An exposed run of strands and loops poses a particular chemical problem: a binder must line up with its backbone hydrogen-bonding groups while fitting side chains against a mixture of greasy and polar neighbors. Here that surface is the N-terminal region of an antibiotic acetyltransferase from Roseburia inulinivorans.

Target sequence: MVEVGDFTYGVPQINFIGHKNAYISIGRFCSFANGVKLFAGGEHHKEYVSTYPFSMFFNGRYKVGTHAEAKGPIIIGNDVWFGADAKVMSGVTIGDGAIIGAGAVVAKNIPPYAIVAGNPAKIISFRFDDETIKRLLDIKWWNWDYSMLDKAVPYIQSSNMEGLFSLYGCYTN

Starting minibinder, 66 residues: MLDNEYTIIQEPEEPAKRWEFRVRIGSVERDVVVELEEPSDVVKLNVTYPAGGESLRVELIGASAN

The two are predicted to dock like this:
């Protein structure tokens, strides 16, 4: 099953391999550049004598074991930006506000607001300090309706964090 | 305004001739049936809709070898 939240855009390829554990959840306001691929399964058994999927071929001649599995679902948060040709492996959780560099291969969980790059992807920095990240995760602006967003977008599409945090008066100081 | 295009490559546990998907774009839901002359262990579904606010849900709800 694939679920994609409102306002997320792009042209990702989503690979399901097998029914069980083949789940992908993508939040709101995500951006997918061209060539992004999500692999919900298809991991061959590295612990078997052979990685070849005998049970998949030969018209059922070899019905033993399984040909592939998934490590678990792919869970992508909100406000995540994927650079061109990035790839995400099964069982990975990507936190809200993360940036996935072009050509990155994400095989481990990515914390919120991390910037990652490379193959395998490594954290190269965070977008903001820990206090700012915590406040953003508390207010969860990606869940606001249009009445709130209409006032907030001038701050969201800027560097004015304190303006955003002050806007509704009911969020942390 | 660009279109969203989600390419979904689905494989069942066993080859199937009849594949059923439940597709929801925003509040509109449709069941899509793909019937093949020969069993296949893979099907590719492209879902295209205007970018700009709609959610998507795609679920494989049935696959049969009939």
């Amino acid at each position: 099953m694939v679920e994609v939240g409102d306002f997320t855009y792009g042209v990702p390829q989503i690979n399901f391999i097998g029914h069980k554990n083949a789940y992908i959840s993508i939040g709101r306001f995500c951006s997918f550049a061209n060539g992004v691929k999500l692999f919900a399964g298809g991991e061959h058994h590295k612990e078997y004598v052979s990685t070849y999927p005998f049970s998949m071929f030969f018209n059922g001649r070899y019905k033993v074991g399984t040909h592939a599995e998934a490590k678990g679902p792919i869970i992508i948060g909100n406000d995540v930006w994927f650079g061109a040709d990035a790839k995400v492996m099964s069982g990975v959780t990507i936190g809200d506000g993360a940036i996935i560099g072009a050509g990155a291969v994400v095989a481990k969980n990515i914390p919120p607001y991390a910037i990652v790059a490379g193959n395998p992807a490594k954290i190269i920095s965070f977008r903001f300090d820990d206090e700012t990240i915590k406040r953003l995760l508390d207010i969860k602006w990606w869940n606001w309706d249009y009445s709130m967003l209409d006032k907030a977008v001038p701050y969201i599409q800027s560097s004015n964090m304190e303006g955003l945090f002050s806007l509704y008066g009911c969020y942390t100081n | 305004m660009l279109d969203n295009e989600y390419t979904i490559i689905q494989e069942p546990e066993e080859p199937a001739k009849r594949w059923e998907f439940r597709v929801r774009i925003g509040s509109v839901e449709r069941d899509v049936v793909v019937e093949l002359e020969e069993p296949s262990d893979v099907v590719k579904l492209n879902v295209t809709y205007p970018a700009g606010g709609e959610s998507l849900r795609v679920e494989l709800i049935g696959a049969s070898a009939n």

The binder's first strand runs along target residues Thr8 to Ile17, and its fifth along Met1 to Asp6. All structures and outcomes here are computed predictions, with no laboratory measurement behind them. Each variant is made from, and compared with, the template, meaning the best design so far. Replacements are always in the binder.

Problem: What follows from changing proline 12 to alanine, in a loop?

Solution: The modelled interaction gets stronger, and this variant becomes the template. Neither residue keeps a lasting contact with the target, but binder Val58 now rests against target Val2. Removing proline's backbone restraint may let the strands settle differently.

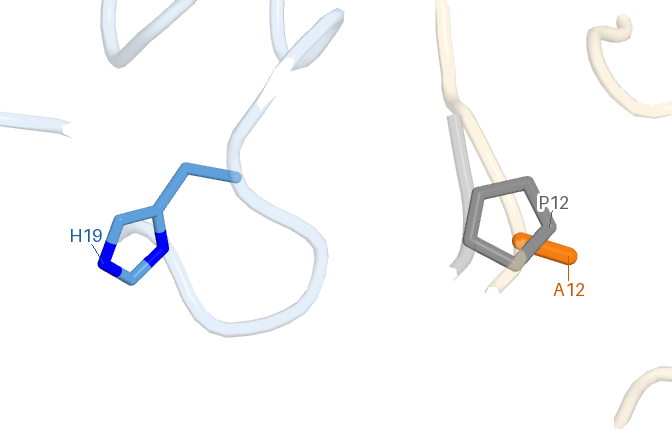
Proline 12 to alanine near target His19, with the old side chain gray, the new one orange and the target blue. In every panel, a dashed line is a polar contact in that particular model; a bond that most other predictions lack is treated as absent in the text.

Problem: How does the binder fare with glutamate 5 to aspartate, tyrosine 6 to tryptophan and glutamine 10 to tyrosine in the first strand, plus glutamate 14 to proline in a loop?

Solution: Computed binding goes down sharply, and no reliable binding arrangement emerges. In the template, Glu5 meets target Gly10 and Val11, Tyr6 meets Val4 and Pro12, and Gln10 meets Phe16, while Glu14 has no regular partner. Larger rings may crowd the strand, but no replacement can be singled out.

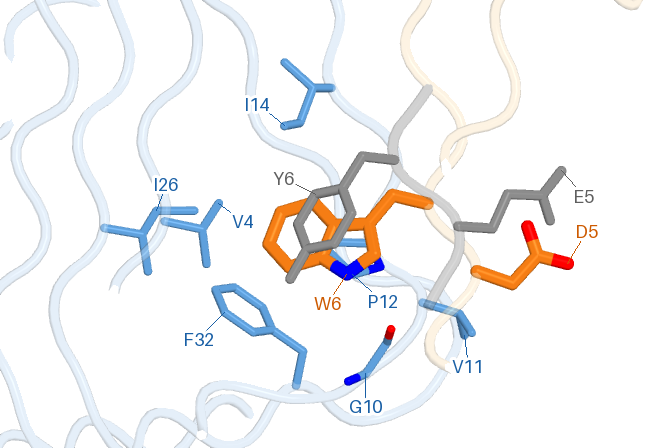
Tyrosine 6 to tryptophan and glutamate 5 to aspartate, with target Val4, Gly10, Val11 and Pro12.

Problem: What does valine 58 to leucine do in the fifth strand?

Solution: It is predicted to be very damaging. Binder Val58 pairs its backbone with target Val2 and nestles against it, whereas the leucine variant cannot be placed with confidence. Valine branches close to the backbone, which suits strands and may support this pairing.

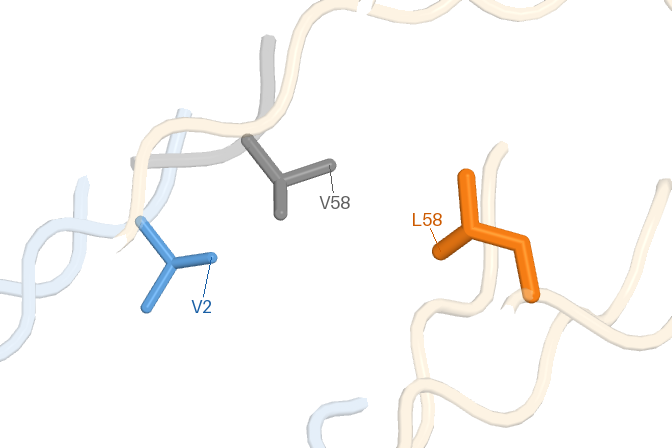
Valine 58 to leucine beside target Val2, overlaid on the template's pose.

Problem: What happens with four conservative strand replacements: tyrosine 6 to phenylalanine, isoleucine 9 to leucine, leucine 56 to valine and glutamate 59 to aspartate?

Solution: The calculation strongly disfavors the set, leaving the docking uncertain. The original residues reach much of the site, including target Met1, Val4, Pro12 and Gln13 through Ile17. Preserving chemical class is evidently no guarantee, although the individual effects are unresolved.

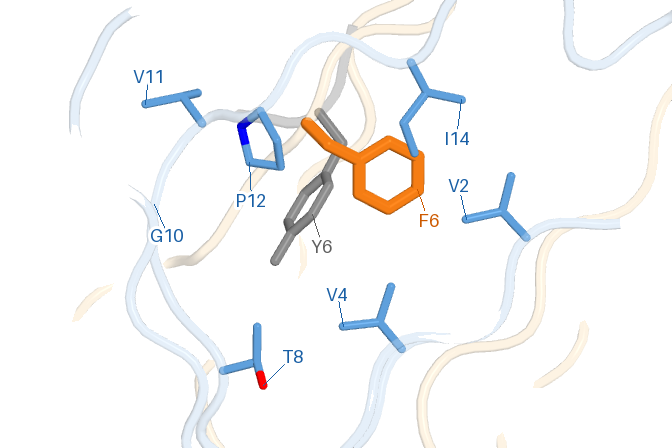
Tyrosine 6 to phenylalanine, with target Val4, Pro12 and Ile14.

Problem: A variant combines glutamate 13 to tyrosine, in a loop, with serine 55 to arginine, leucine 56 to isoleucine and valine 58 to leucine in the fifth strand. What results?

Solution: It is predicted to bind far more weakly, with no dependable placement. Binder Glu13 can no longer supply its salt bridge to target Lys20, and the residues facing target Val2 and Val4 through Asp6 change. Leucine 58, already unfavorable alone, could suffice to explain this.

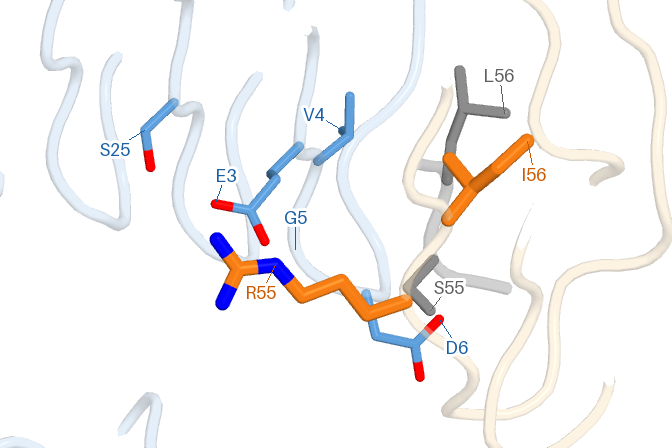
Serine 55 to arginine and leucine 56 to isoleucine, with target Glu3 through Asp6.

Problem: How does glutamate 59 to isoleucine affect the fifth strand's interaction?

Solution: The modelled interaction gets much weaker. Binder Glu59 lies against target Met1, so a hydrophobic replacement looks reasonable, yet the binder's position becomes uncertain. Glutamate's charge or flexibility may matter beyond that contact.

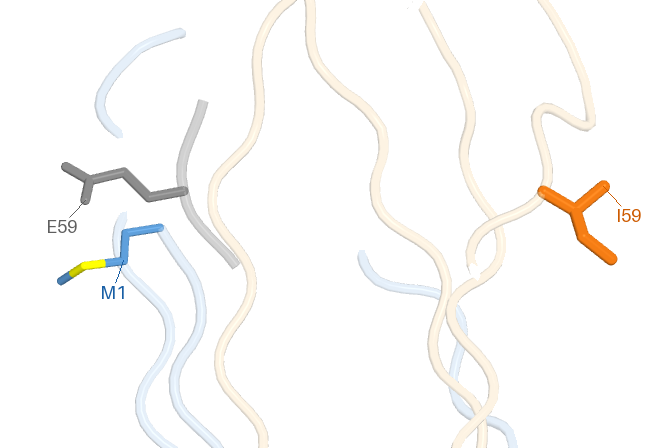
Glutamate 59 to isoleucine beside target Met1, overlaid on the template's pose.

Problem: What is the effect of glutamate 54 to serine, in the loop before the fifth strand?

Solution: Computed binding goes down steeply, and the complex is no longer well defined. Binder Glu54 only grazes target Gly5 and Asp6, so its contacts do not explain the loss.

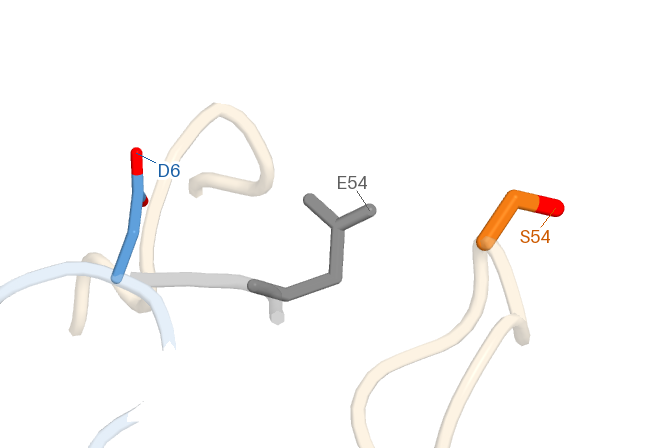
Glutamate 54 to serine near target Asp6, overlaid on the template's pose.

Problem: What about a large residue there, glutamate 54 to tryptophan?

Solution: This is also strongly disfavored by the calculation, with no trustworthy fit near target Asp6 or elsewhere. Since small and large replacements both do poorly, the missing carboxylate is a likelier cause than size.

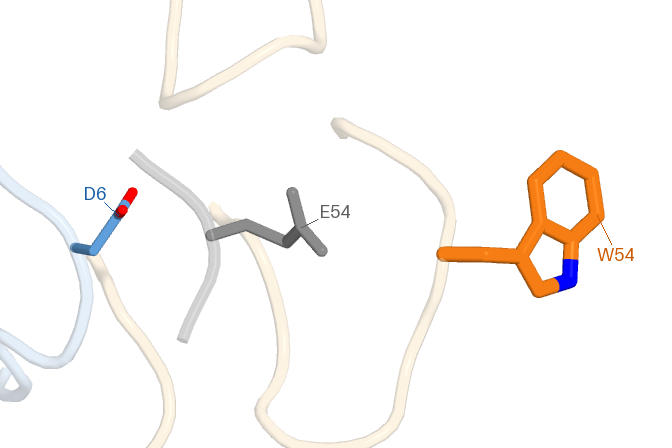
Glutamate 54 to tryptophan near target Asp6, overlaid on the template's pose.

Problem: How does leucine 56 to tryptophan fare in the fifth strand?

Solution: The variant is predicted to bind much more weakly. Tryptophan keeps leucine's backbone pairing and side-chain contact with target Val4 and also reaches Val2, while binder Tyr6 gains contacts with target Gly10 and Val11. However, binder Asn4 loses its hydrogen bonds to the backbone of target Thr8 and Gly10, and its contact with Tyr9. Extra bulk on one strand appears to cost the other its anchoring.

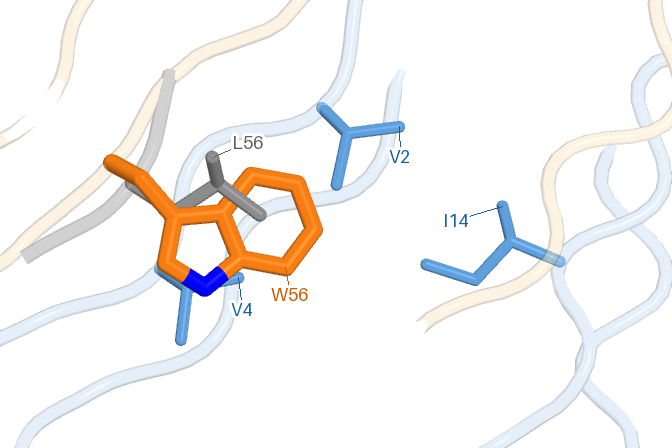
Leucine 56 to tryptophan, with target Val2, Val4 and Ile14.

Problem: What comes of glutamine 10 to leucine, leucine 56 to valine, arginine 57 to tryptophan and glutamate 59 to serine, across both interface strands?

Solution: The combination is predicted to be highly damaging and yields no credible complex. It removes binder Arg57's salt bridge to target Glu3 and alters the side chains meeting target Phe16, Val4 and Met1. Any of these could contribute.

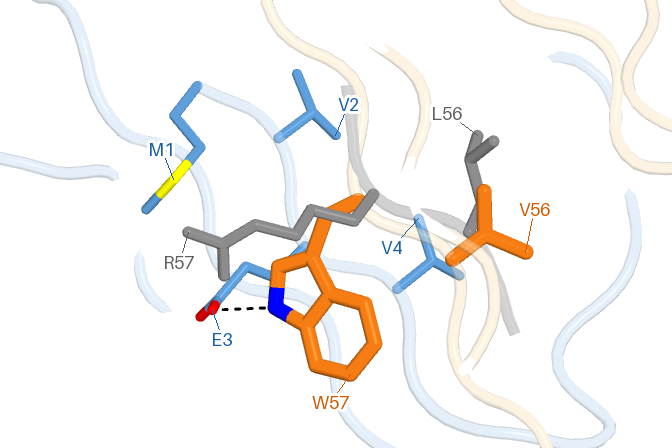
Arginine 57 to tryptophan and leucine 56 to valine, with target Met1 through Val4.

Problem: What does tyrosine 6 to leucine do in the first strand?

Solution: Computed binding goes far down, and the binder finds no settled position. Its Tyr6 ring covers target Val4 and Pro12. Aromatic faces often sit well against proline, and leucine probably cannot supply the same broad surface.

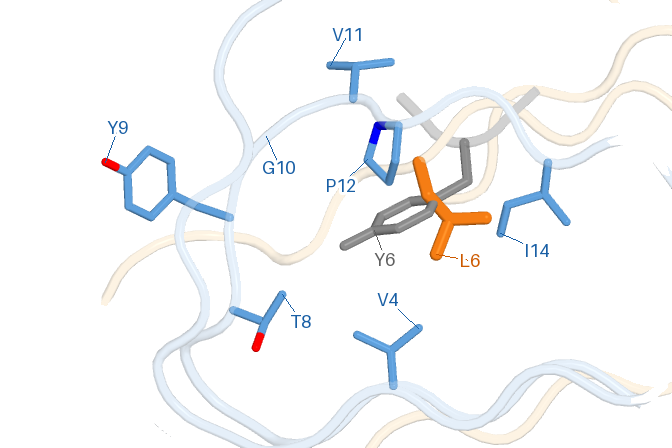
Tyrosine 6 to leucine, with target Val4, Gly10, Pro12 and Ile14.

Problem: Take tyrosine 6 to serine and arginine 57 to methionine in the strands, with glutamate 13 to aspartate and alanine 51 to serine in loops. What is the outcome?

Solution: The modelled interaction gets far weaker, and its geometry is doubtful. The binder gives up the ring against target Val4 and Pro12 and the charge facing Glu3. It also shortens the partner of target Lys20 and alters a slight contact with Tyr9. The ring's loss is a plausible cause, though not isolated here.

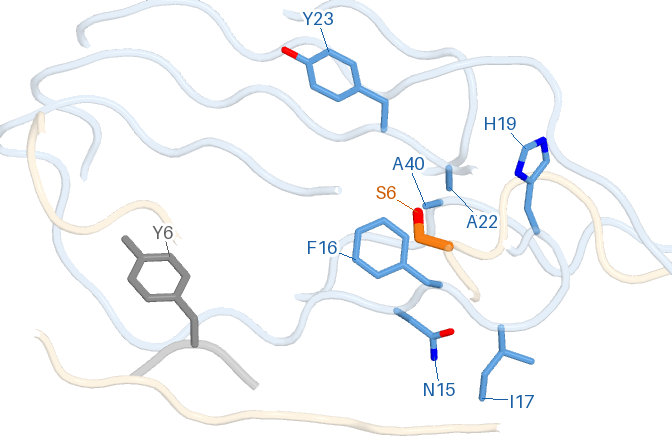
Tyrosine 6 to serine, overlaid on the template's pose, with target Asn15, Phe16, Ile17 and His19.

Problem: How does glutamate 59 to valine, a good strand former, compare with the template?

Solution: The calculation heavily disfavors it and cannot place the binder reliably. Like isoleucine, valine puts a branched hydrocarbon where glutamate meets target Met1, reinforcing the inference that this position prefers a long, charged side chain.

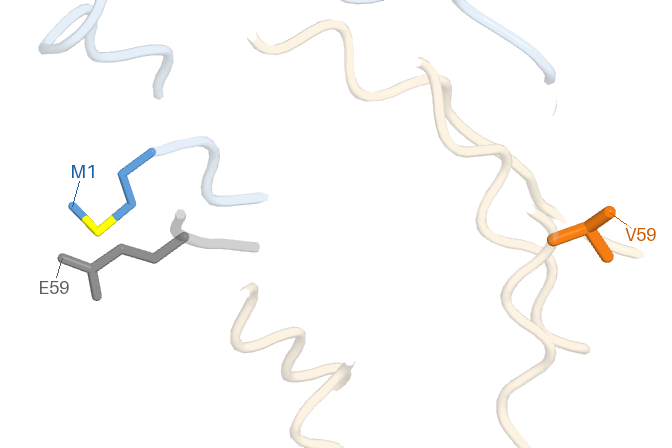
Glutamate 59 to valine beside target Met1, overlaid on the template's pose.

Problem: What follows from glutamate 11 to glutamine and valine 58 to phenylalanine in the strands, with glutamate 13 to glutamine and glutamate 14 to tyrosine in a loop?

Solution: Computed binding goes down, though the complex remains defined. Binder Gln11 keeps the contacts with target Ile17 and Gly18 and adds backbone pairing with Phe16, while Tyr14 newly brushes target Ser55. Binder Gln13 trades the salt bridge with target Lys20 for contact with His67. Phe58 retains the backbone bond to target Val2 but loses the side-chain fit. The losses may outweigh the additions.

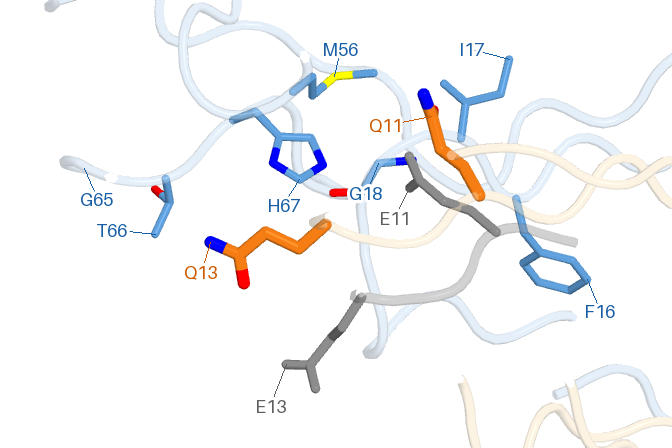
Glutamate 11 to glutamine and glutamate 13 to glutamine, with target Phe16, Ile17, Gly18 and His67.

Problem: What does a charge reversal, glutamate 5 to arginine, do in the first strand?

Solution: It is predicted to be advantageous and joins Ala12 in the template. Both residues pair with the backbone of target Gly10 and lie against Val11. These unchanged contacts do not explain the gain, though longer-range electrostatics might.

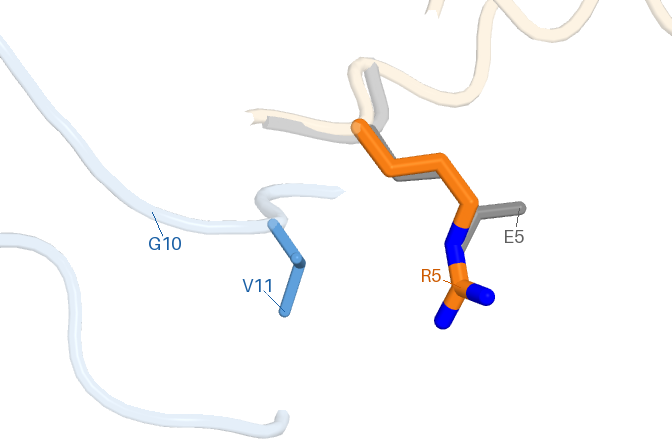
Glutamate 5 to arginine, with target Gly10 and Val11.

Problem: How does asparagine 46 to valine fare in the fourth strand?

Solution: The variant is predicted to bind far more weakly, without a clear docking position. Binder Asn46 has no persistent target contact, so any explanation, such as an effect on the binder's own sheet, is conjecture.

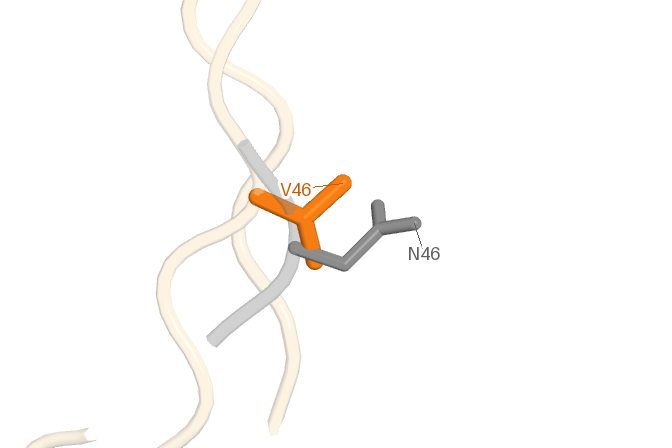
Asparagine 46 to valine, with no target residue close enough to show.

Problem: What happens with tyrosine 6 to phenylalanine and isoleucine 8 to leucine in the first strand, plus aspartate 41 to histidine and alanine 51 to arginine in loops?

Solution: This variant is predicted to bind more tightly, and all four replacements enter the template. Binder Phe6 still covers target Val4 and Pro12, and Leu8 meets target Val2 where isoleucine meets Ile14 and Phe16. His41 makes a new contact with target Met56, and Arg51 leans on target Tyr9, which alanine only skims. Binder Gly53 gains backbone pairing with target Phe7, although Val58 loses its side-chain contact with Val2. The wider footprint may help, but this comparison credits only the set.

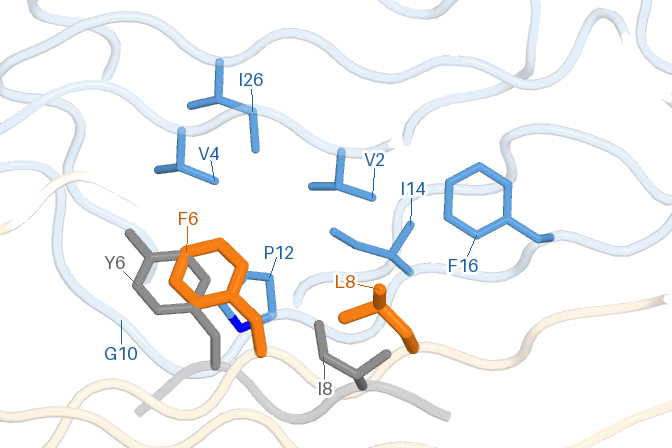
Tyrosine 6 to phenylalanine and isoleucine 8 to leucine, with target Val2, Val4, Pro12, Ile14 and Phe16.

Problem: What if one of those is reversed, leucine 8 to isoleucine?

Solution: The modelled interaction gets much weaker. The side chain switches from target Val2 to Phe16, and the binder shifts. Its Phe6 gains target Ile14 and its Arg22 gains Met1 and Val2, but its Arg5, Gly53 and Ser55 lose contacts with target Val11, Phe7 and Gly5, respectively. Leucine therefore matters in this template, probably because its shape reaches Val2 while keeping the strands aligned.

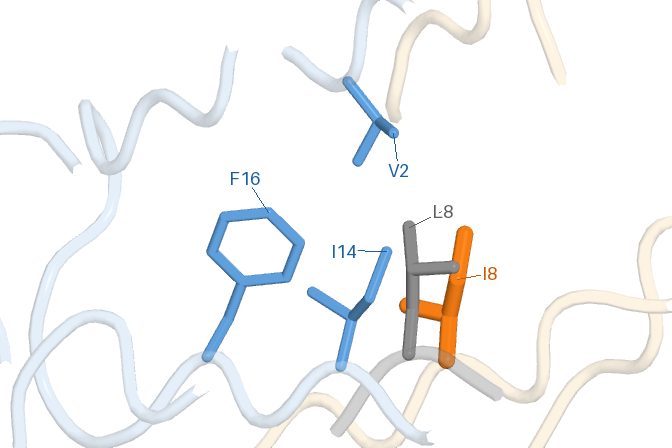
Leucine 8 to isoleucine, with target Val2, Ile14 and Phe16.

Problem: What results from phenylalanine 6 to histidine, threonine 7 to aspartate, leucine 8 to methionine and isoleucine 9 to alanine, all in the first strand?

Solution: Computed binding goes down greatly, leaving no convincing arrangement. The template's Thr7 and Ile9 pair with the backbone of target Pro12, Ile14 and Phe16, while Phe6 and Leu8 cover hydrophobic surface. Poorer strand formers and a more polar ring plausibly undermine both roles, and the template stays as it is.

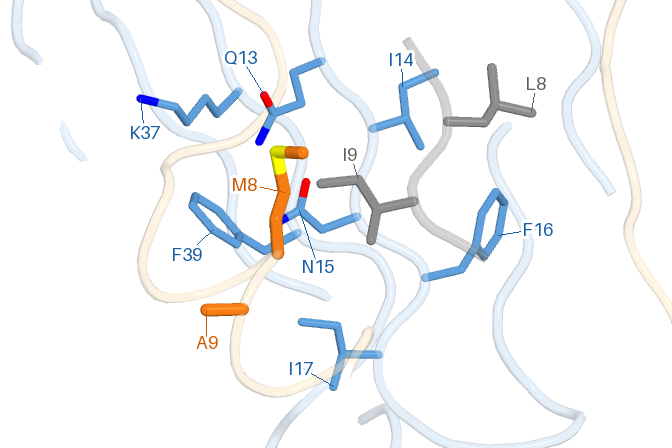
Isoleucine 9 to alanine and leucine 8 to methionine, overlaid on the template's pose, with target Gln13 through Ile17.

The best design carries Arg5, Phe6, Leu8, Ala12, His41 and Arg51. The calculation favors it far above the start and models its interface with confidence.

Final sequence: MLDNRFTLIQEAEEPAKRWEFRVRIGSVERDVVVELEEPSHVVKLNVTYPRGGESLRVELIGASAN

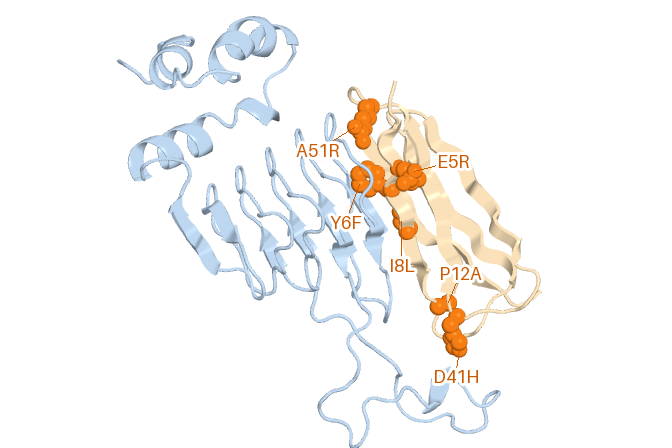
The final complex, with the target pale blue, the binder pale orange and side chains that differ from the start as orange spheres.

The predictions favor a binder that pairs backbones along two strands: positions 5, 7 and 9 against target Gly10 through Phe16, and positions 56 and 58 against target Val4 and Val2. On the first strand, the preferred design has Asn4 for hydrogen bonding, arginine over glutamate at 5, an aromatic ring at 6, leucine at 8, and strand-forming Thr7 and Ile9. On the fifth, it keeps modest hydrophobic residues at 56 and 58, with Arg57 opposite target Glu3. In the loops, alanine is favored over proline at 12, while His41 and Arg51 reach target Met56 and Tyr9, though their separate worth is untested.

The predictions argue against leucine at binder position 6 or 58, isoleucine at 8 in the final setting, tryptophan at 56, and branched hydrocarbons at 59. They also favor keeping the binder's Glu54 and Asn46, even though these make little or no contact with the target.